Biochemist: How does a helical minibinder grip a site where exposed aromatic and aliphatic side chains lie among acids and bases? It must cover the greasy parts without leaving charges unpaired.

The target, a DUF2507 domain-containing protein from Bacillaceae: MMNGNDILKTPGNISGFGYELLRNDLLSELLGKEQHDILYWAGKMIARKYPLATFEEIIEFFESAGWGTLTVVEEKKQEVHFVLTSELVTYRNQHKKDVSYQLEAGFLAMQIQQQIDVIAETYEEQSKRSDKVKFQVKWDLKDPVTKK

The starting binder: SDEKAKKLLRVMIKLNKELIKNKRMRPRMKKLFRKLIKRLKKILKANDSEALAKAFAKGRIVAAVVKDEQNEAGVESPLYDQVIDVLNQ

Backbone model:
Amino acid sequence: MMNGNDILKTPGNISGFGYELLRNDLLSELLGKEQHDILYWAGKMIARKYPLATFEEIIEFFESAGWGTLTVVEEKKQEVHFVLTSELVTYRNQHKKDVSYQLEAGFLAMQIQQQIDVIAETYEEQSKRSDKVKFQVKWDLKDPVTKK
Amino acid sequence: SDEKAKKLLRVMIKLNKELIKNKRMRPRMKKLFRKLIKRLKKILKANDSEALAKAFAKGRIVAAVVKDEQNEAGVESPLYDQVIDVLNQ
Repeated sequence: MMNGNDILKTPGNISGFGYELLRNDLLSELLGKEQHDILYWAGKMIARKYPLATFEEIIEFFESAGWGTLTVVEEKKQEVHFVLTSELVTYRNQHKKDVSYQLEAGFLAMQIQQQIDVIAETYEEQSKRSDKVKFQVKWDLKDPVTKK
Repeated sequence: SDEKAKKLLRVMIKLNKELIKNKRMRPRMKKLFRKLIKRLKKILKANDSEALAKAFAKGRIVAAVVKDEQNEAGVESPLYDQVIDVLNQ
């Protein structure tokens, strides 16, 4: 089994503050009002660069990338539901404005699309003051991936 | 320059309007294109040099997002080439 450490092994550690400075302060300022759409696309790009074969590999990638603990909570014929938790998710949802998890949503959409070869889309759901983020990844078996 | 930025925004609006009419575009993608058209029209109407400069600075990233959606739908448009031409001038 390939784990996230084999893919993203880098020296050193980064503080949660340092990560938040780049992810939620700097990127938000640079991307402005287009942030949600650009981050979703960016998540798809990362998934194309690091294609993963299983849900377990996706979960390991989330841990290695510092995105948090991802759990599969429901699996249906044409959709799968994930829940993301972490200390940073709890902190952001309670203390930060304009929090976006579209990067993770786009990453999930493209990873699953690559695994099943049909177009997939991820819908992000947050509740006020929640300690978790829900992702609903949905696809229609009648929408195969258009080659190139 | 302000005129180059306006040219970019006008061509981008044309491209997104064309893509909205294409039946191969999924509803989520048409929503993205409508949202983008609305923002670009607002920037053009305001004619604010700072807003124009910011929109132009993000031009390649926004174009890449739109192109990615075209590719997923299997849709081509010469208007995308015009967007790139303006960015490369």

Structural biologist: It starts with helix 2 offering basic residues to target acids, while helix 3 covers the target's I38 and W41 and offers acids to its K44 and R48. Every structure and binding effect here comes from computation, not measurement.

Biochemist: What does R26F+K35Y+R39V do to the binder?

Structural biologist: The modelled interface deteriorates sharply. Loop residue R26 pairs with target D143, and on helix 2, K35 pairs with target D37 and R39 with target E34 and D37. With all these charges removed, no reliable pose emerges.

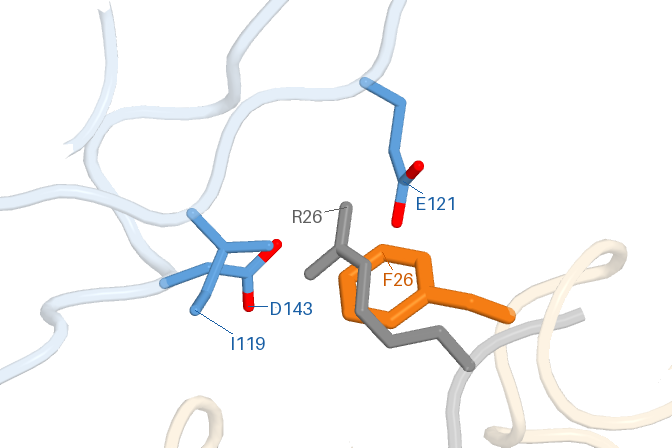
R26F near target I119, E121 and D143, with the old side chain gray, the new one orange and target residues blue. The close-ups each come from a single predicted structure, whose polar contacts are dashed; the discussion ignores those that don't recur across predictions.

Biochemist: And R28W+D68M?

Structural biologist: It scores far below the start, with no dependable placement. R28, on helix 2, pairs with target E121 and hydrogen-bonds to the target's T122 backbone; D68, on helix 3, pairs with target K44 and R48. Neither replacement can form salt bridges.

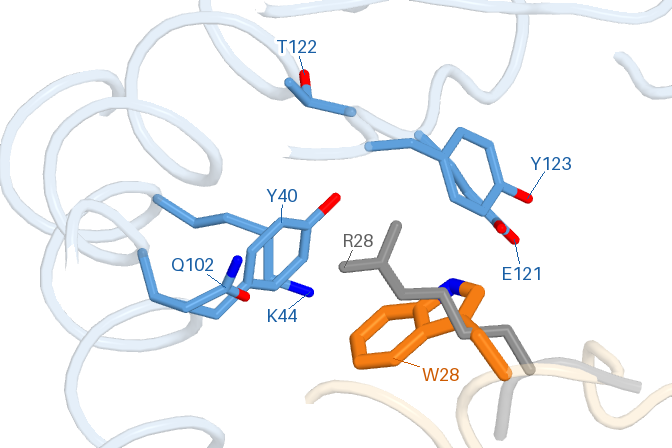
R28W laid onto the earlier pose, near target Y40, E121 and T122.

Biochemist: What about R24T+A64L+V65L?

Structural biologist: That is predicted to impair binding, and the pose is uncertain. Loop residue R24 only grazes the target, but A64 and V65 sit against target W41, V65 also against I38. Leucines may crowd that patch.

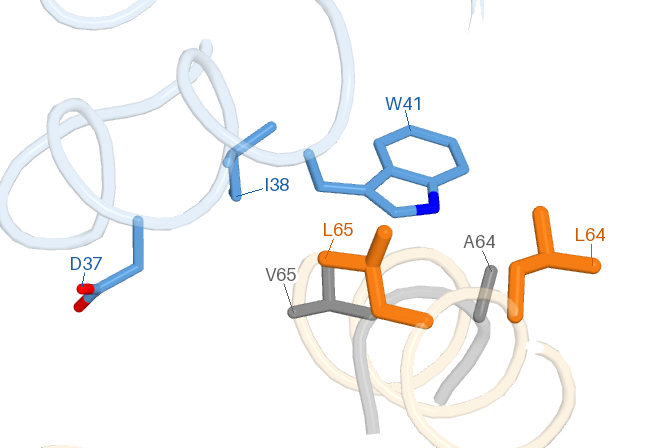
A64L and V65L laid onto the earlier pose, near target I38 and W41.

Biochemist: How does I84E fare?

Structural biologist: It is predicted to be harmless but no help, so the start stays. Neither side chain at this helix 4 position steadily touches the target.

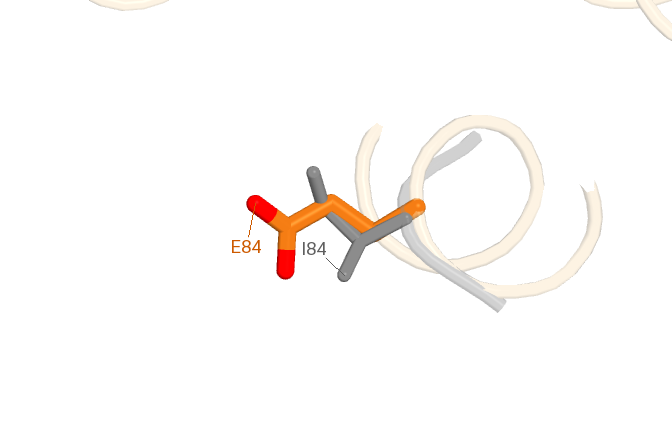
I84E, with no target residue close enough to draw.

Biochemist: And L32F+Q82E?

Structural biologist: The modelled interface improves, making this the current lead. On helix 2, F32 lies against target D37 as leucine did, while position 82, on helix 4, stays off the interface. R28 gains a hydrogen bond to target Q102, but R39 loses its salt bridge to target D37. These contacts don't show which mutation helps.

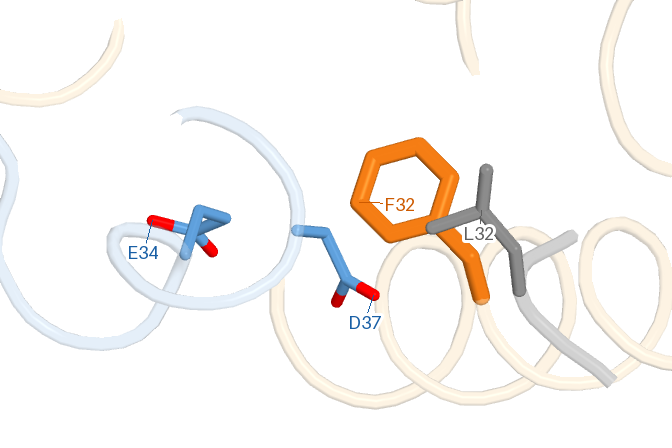
L32F near target E34 and D37.

Biochemist: What happens with A64F+D68I?

Structural biologist: It is expected to reduce affinity greatly, and no credible pose remains. Both positions adjoin target W41. The ring may be too bulky, and isoleucine cannot replace the aspartate's pairing with target K44 and R48.

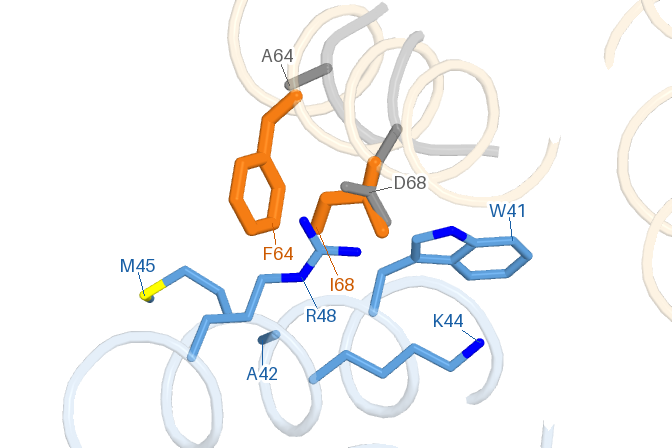
A64F and D68I near target W41, K44 and R48.

Biochemist: And D68W alone?

Structural biologist: This candidate scores below the current lead. Tryptophan spreads over target W41, K44, M45, R48 and M110, but the salt bridges go, as do binder E72's hydrogen bonds. Charge appears to matter more here than coverage.

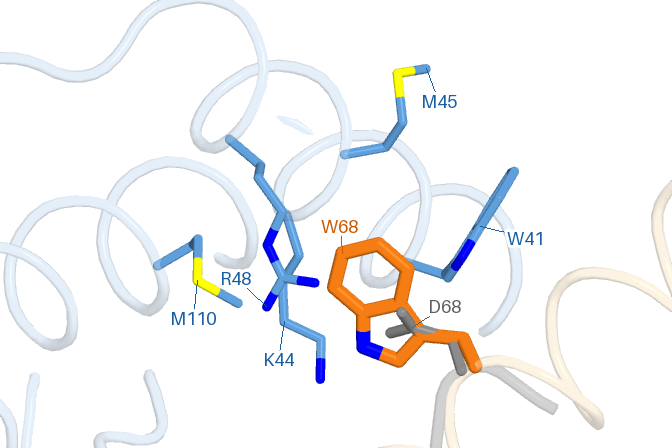
D68W near target W41, K44, M45, R48 and M110.

Biochemist: What of R28I+F32Y?

Structural biologist: It is predicted to be very harmful, with no trustworthy pose. Isoleucine cannot reproduce R28's side-chain bonds to target Y40, Q102 and E121, and tyrosine adds a hydroxyl near target D37. Either could be responsible.

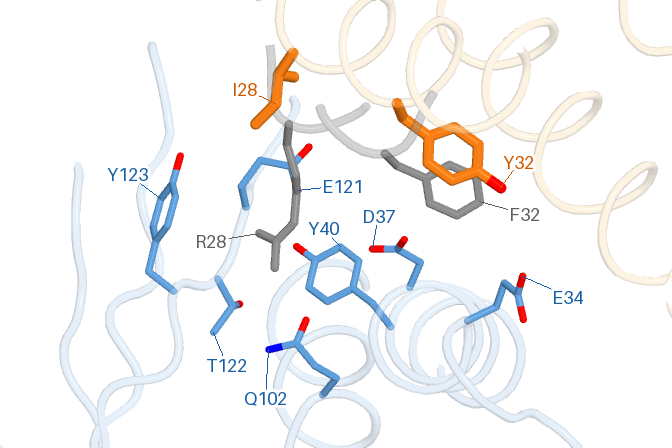
R28I and F32Y near target D37, Y40, Q102 and E121.

Biochemist: And N16Y+F32L+I84E?

Structural biologist: The modelled interface deteriorates. Positions 16, on helix 1, and 84 make no lasting target contact. L32 reaches target E34, D37, I38 and W41, but the binder shifts, and its E69 loses a salt bridge to target K44.

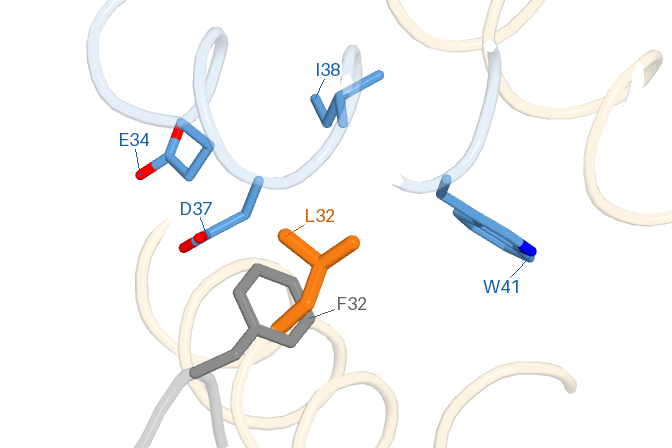
F32L near target E34, D37, I38 and W41.

Biochemist: What about N16Y+F32L+Q70M?

Structural biologist: This is expected to enhance affinity greatly, and it becomes the current lead. L32 rests on target D37 and I38, and binder R26, R28 and M29 close around target W41, plausibly shielding its ring. Neither Y16 nor M70, on helix 3, steadily touches the target. Carrying Q70M in place of I84E is all that separates it from the previous candidate, so the effect may be indirect.

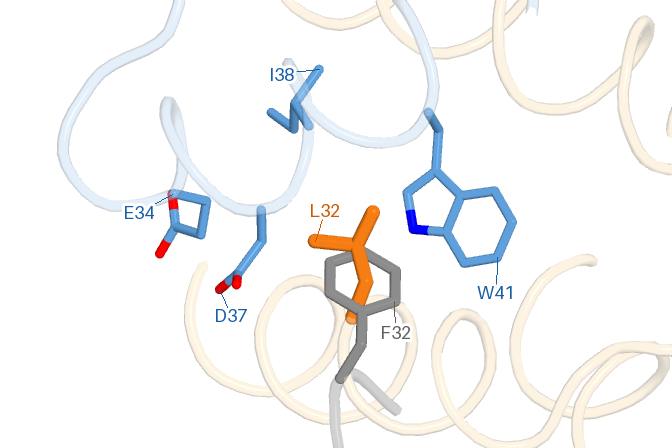
F32L near target E34, D37, I38 and W41.

Biochemist: How about L36A+K54L?

Structural biologist: It scores far below the current lead and cannot be placed confidently. Alanine shortens L36, which leans from helix 2 onto target E34, and leucine removes the salt bridge from K54, on helix 3, to target E29.

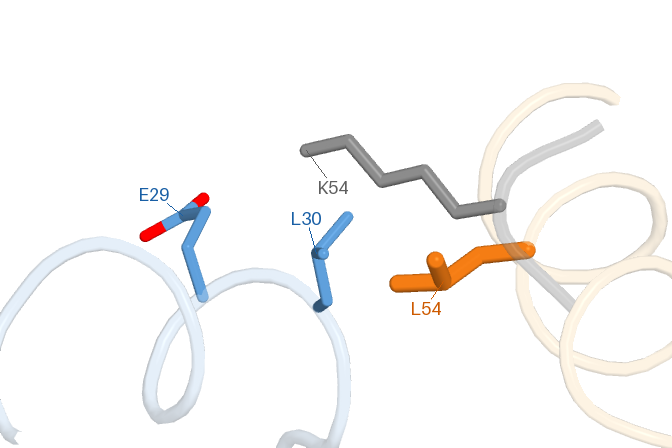
K54L near target E29 and L30.

Biochemist: And Y16F+F33Q+E82K?

Structural biologist: That is predicted to impair binding severely, although none of these positions holds a steady target contact. Binder R26 leaves target W41, R28 loses target Q102, and L32 trades target I38 for W41. The binder's own packing may be disturbed.

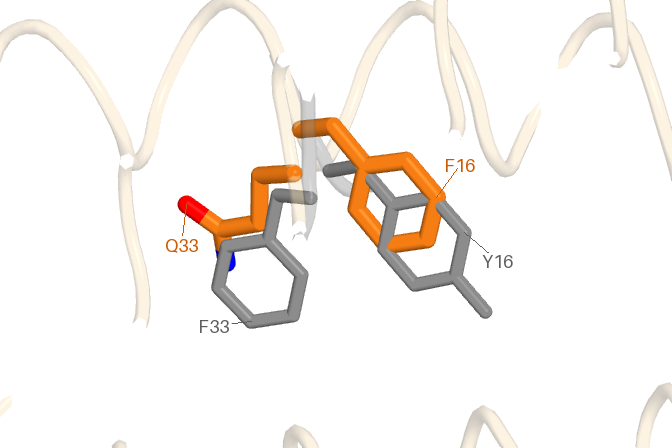
Y16F and F33Q, with no target residue close enough to draw.

Biochemist: What does R39K do?

Structural biologist: It is predicted to be harmful. Arginine packs against target E34 and forms a salt bridge with it, whereas lysine hardly reaches it. Keeping the charge seems insufficient without arginine's length and broad guanidinium group.

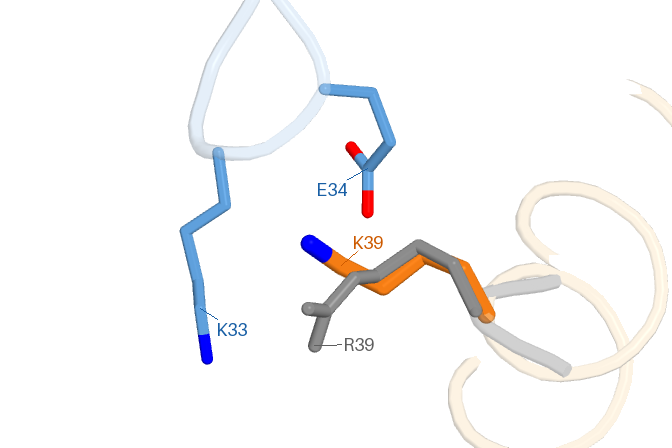
R39K near target K33 and E34.

Biochemist: And L32Q?

Structural biologist: The modelled interface deteriorates badly, leaving no convincing pose. Leucine covers target D37 and I38, and a polar amide probably suits that partly nonpolar spot less well than leucine or phenylalanine.

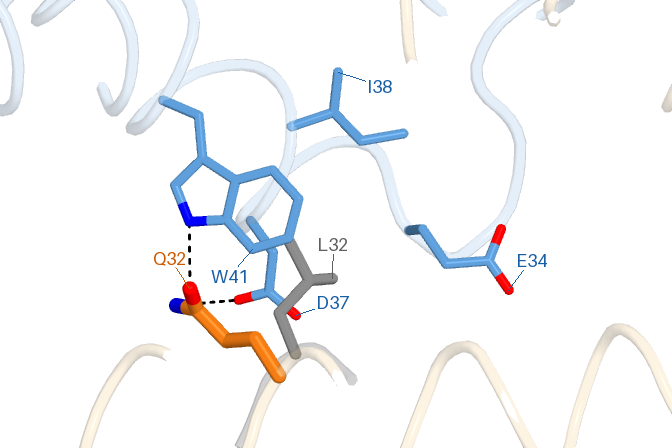
L32Q near target D37, I38 and W41.

Biochemist: What about A46G?

Structural biologist: It is predicted to be helpful and joins the current lead. This loop position has no steady target contact before or after. Glycine might ease the turn between helices, but the contacts offer no explanation.

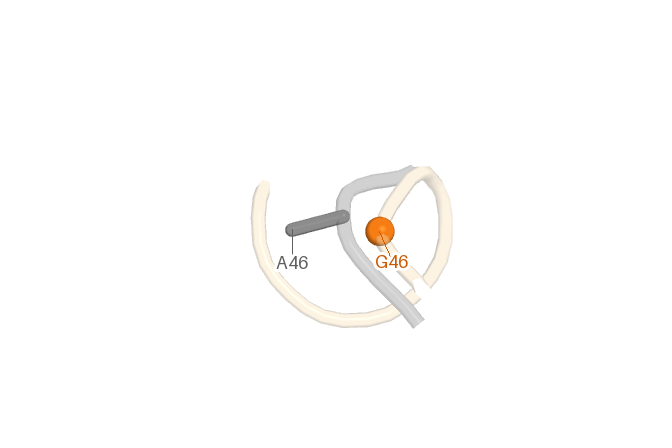
A46G, with no target residue close enough to draw.

Biochemist: And R28I+M29Q+R39A?

Structural biologist: Expected affinity falls steeply. I28 and Q29 still touch target W41, and A39 target E34. However, R28's hydrogen bonds to target Y40, Q102 and T122 vanish, along with R39's salt bridge. Mere contact apparently cannot replace those polar links.

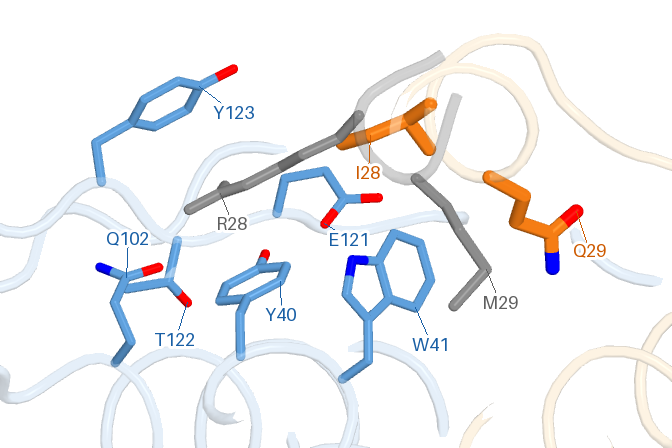
R28I and M29Q near target Y40, W41, Q102 and T122.

Biochemist: What does L36H do?

Structural biologist: It scores far below the current lead, with the pose in doubt. Leucine lies along target E34, and a rigid, polar imidazole may fit there poorly.

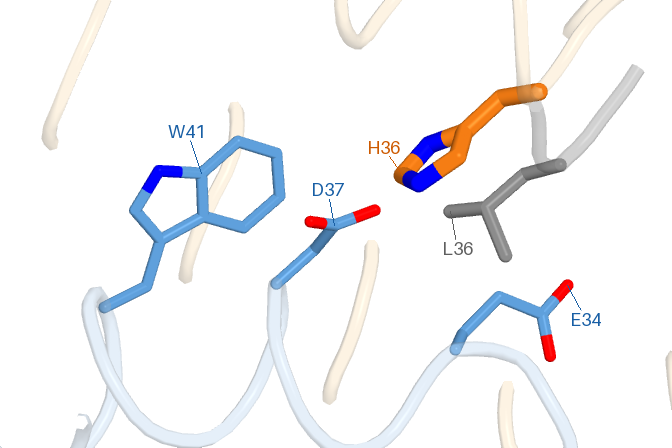
L36H near target E34, D37 and W41.

Biochemist: Which design comes out best overall?

Structural biologist: The one carrying N16Y+A46G+Q70M+Q82E, with leucine restored at 32. It scores far above the start and has a confidently modelled interface, though none of these mutations steadily touches the target.

Its sequence: SDEKAKKLLRVMIKLYKELIKNKRMRPRMKKLFRKLIKRLKKILKGNDSEALAKAFAKGRIVAAVVKDEMNEAGVESPLYDEVIDVLNQ

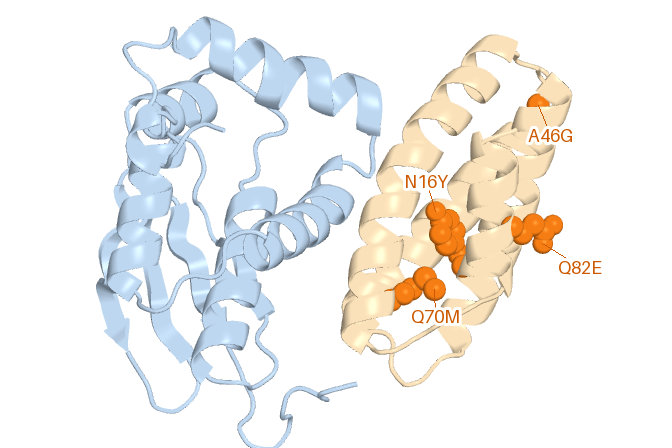
The final complex, with the target pale blue, the binder pale orange and side chains that differ from the start as orange spheres.

Biochemist: So what does this target want?

Structural biologist: The predictions favor a nonpolar center bordered by matched charges. Binder M29, L32, I61, V62 and V65 cover the target's L30, L31, I38 and W41, with binder L36 against target E34. Arginine suits position 28, which hydrogen-bonds to target Y40, Q102 and T122, and position 39, opposite target E34. Binder R26, K35, K54 and K58 meet further target acids, while binder D68, E69 and E72 gather around target R48.

Single mutations argue against glutamine at 32, histidine at 36, lysine at 39 and tryptophan at 68. Combined ones suggest, less firmly, avoiding extra bulk at 64 and 65 and hydrophobic replacements for the paired charges. Positions away from the interface also deserve attention, since predicted binding can move either way when they change.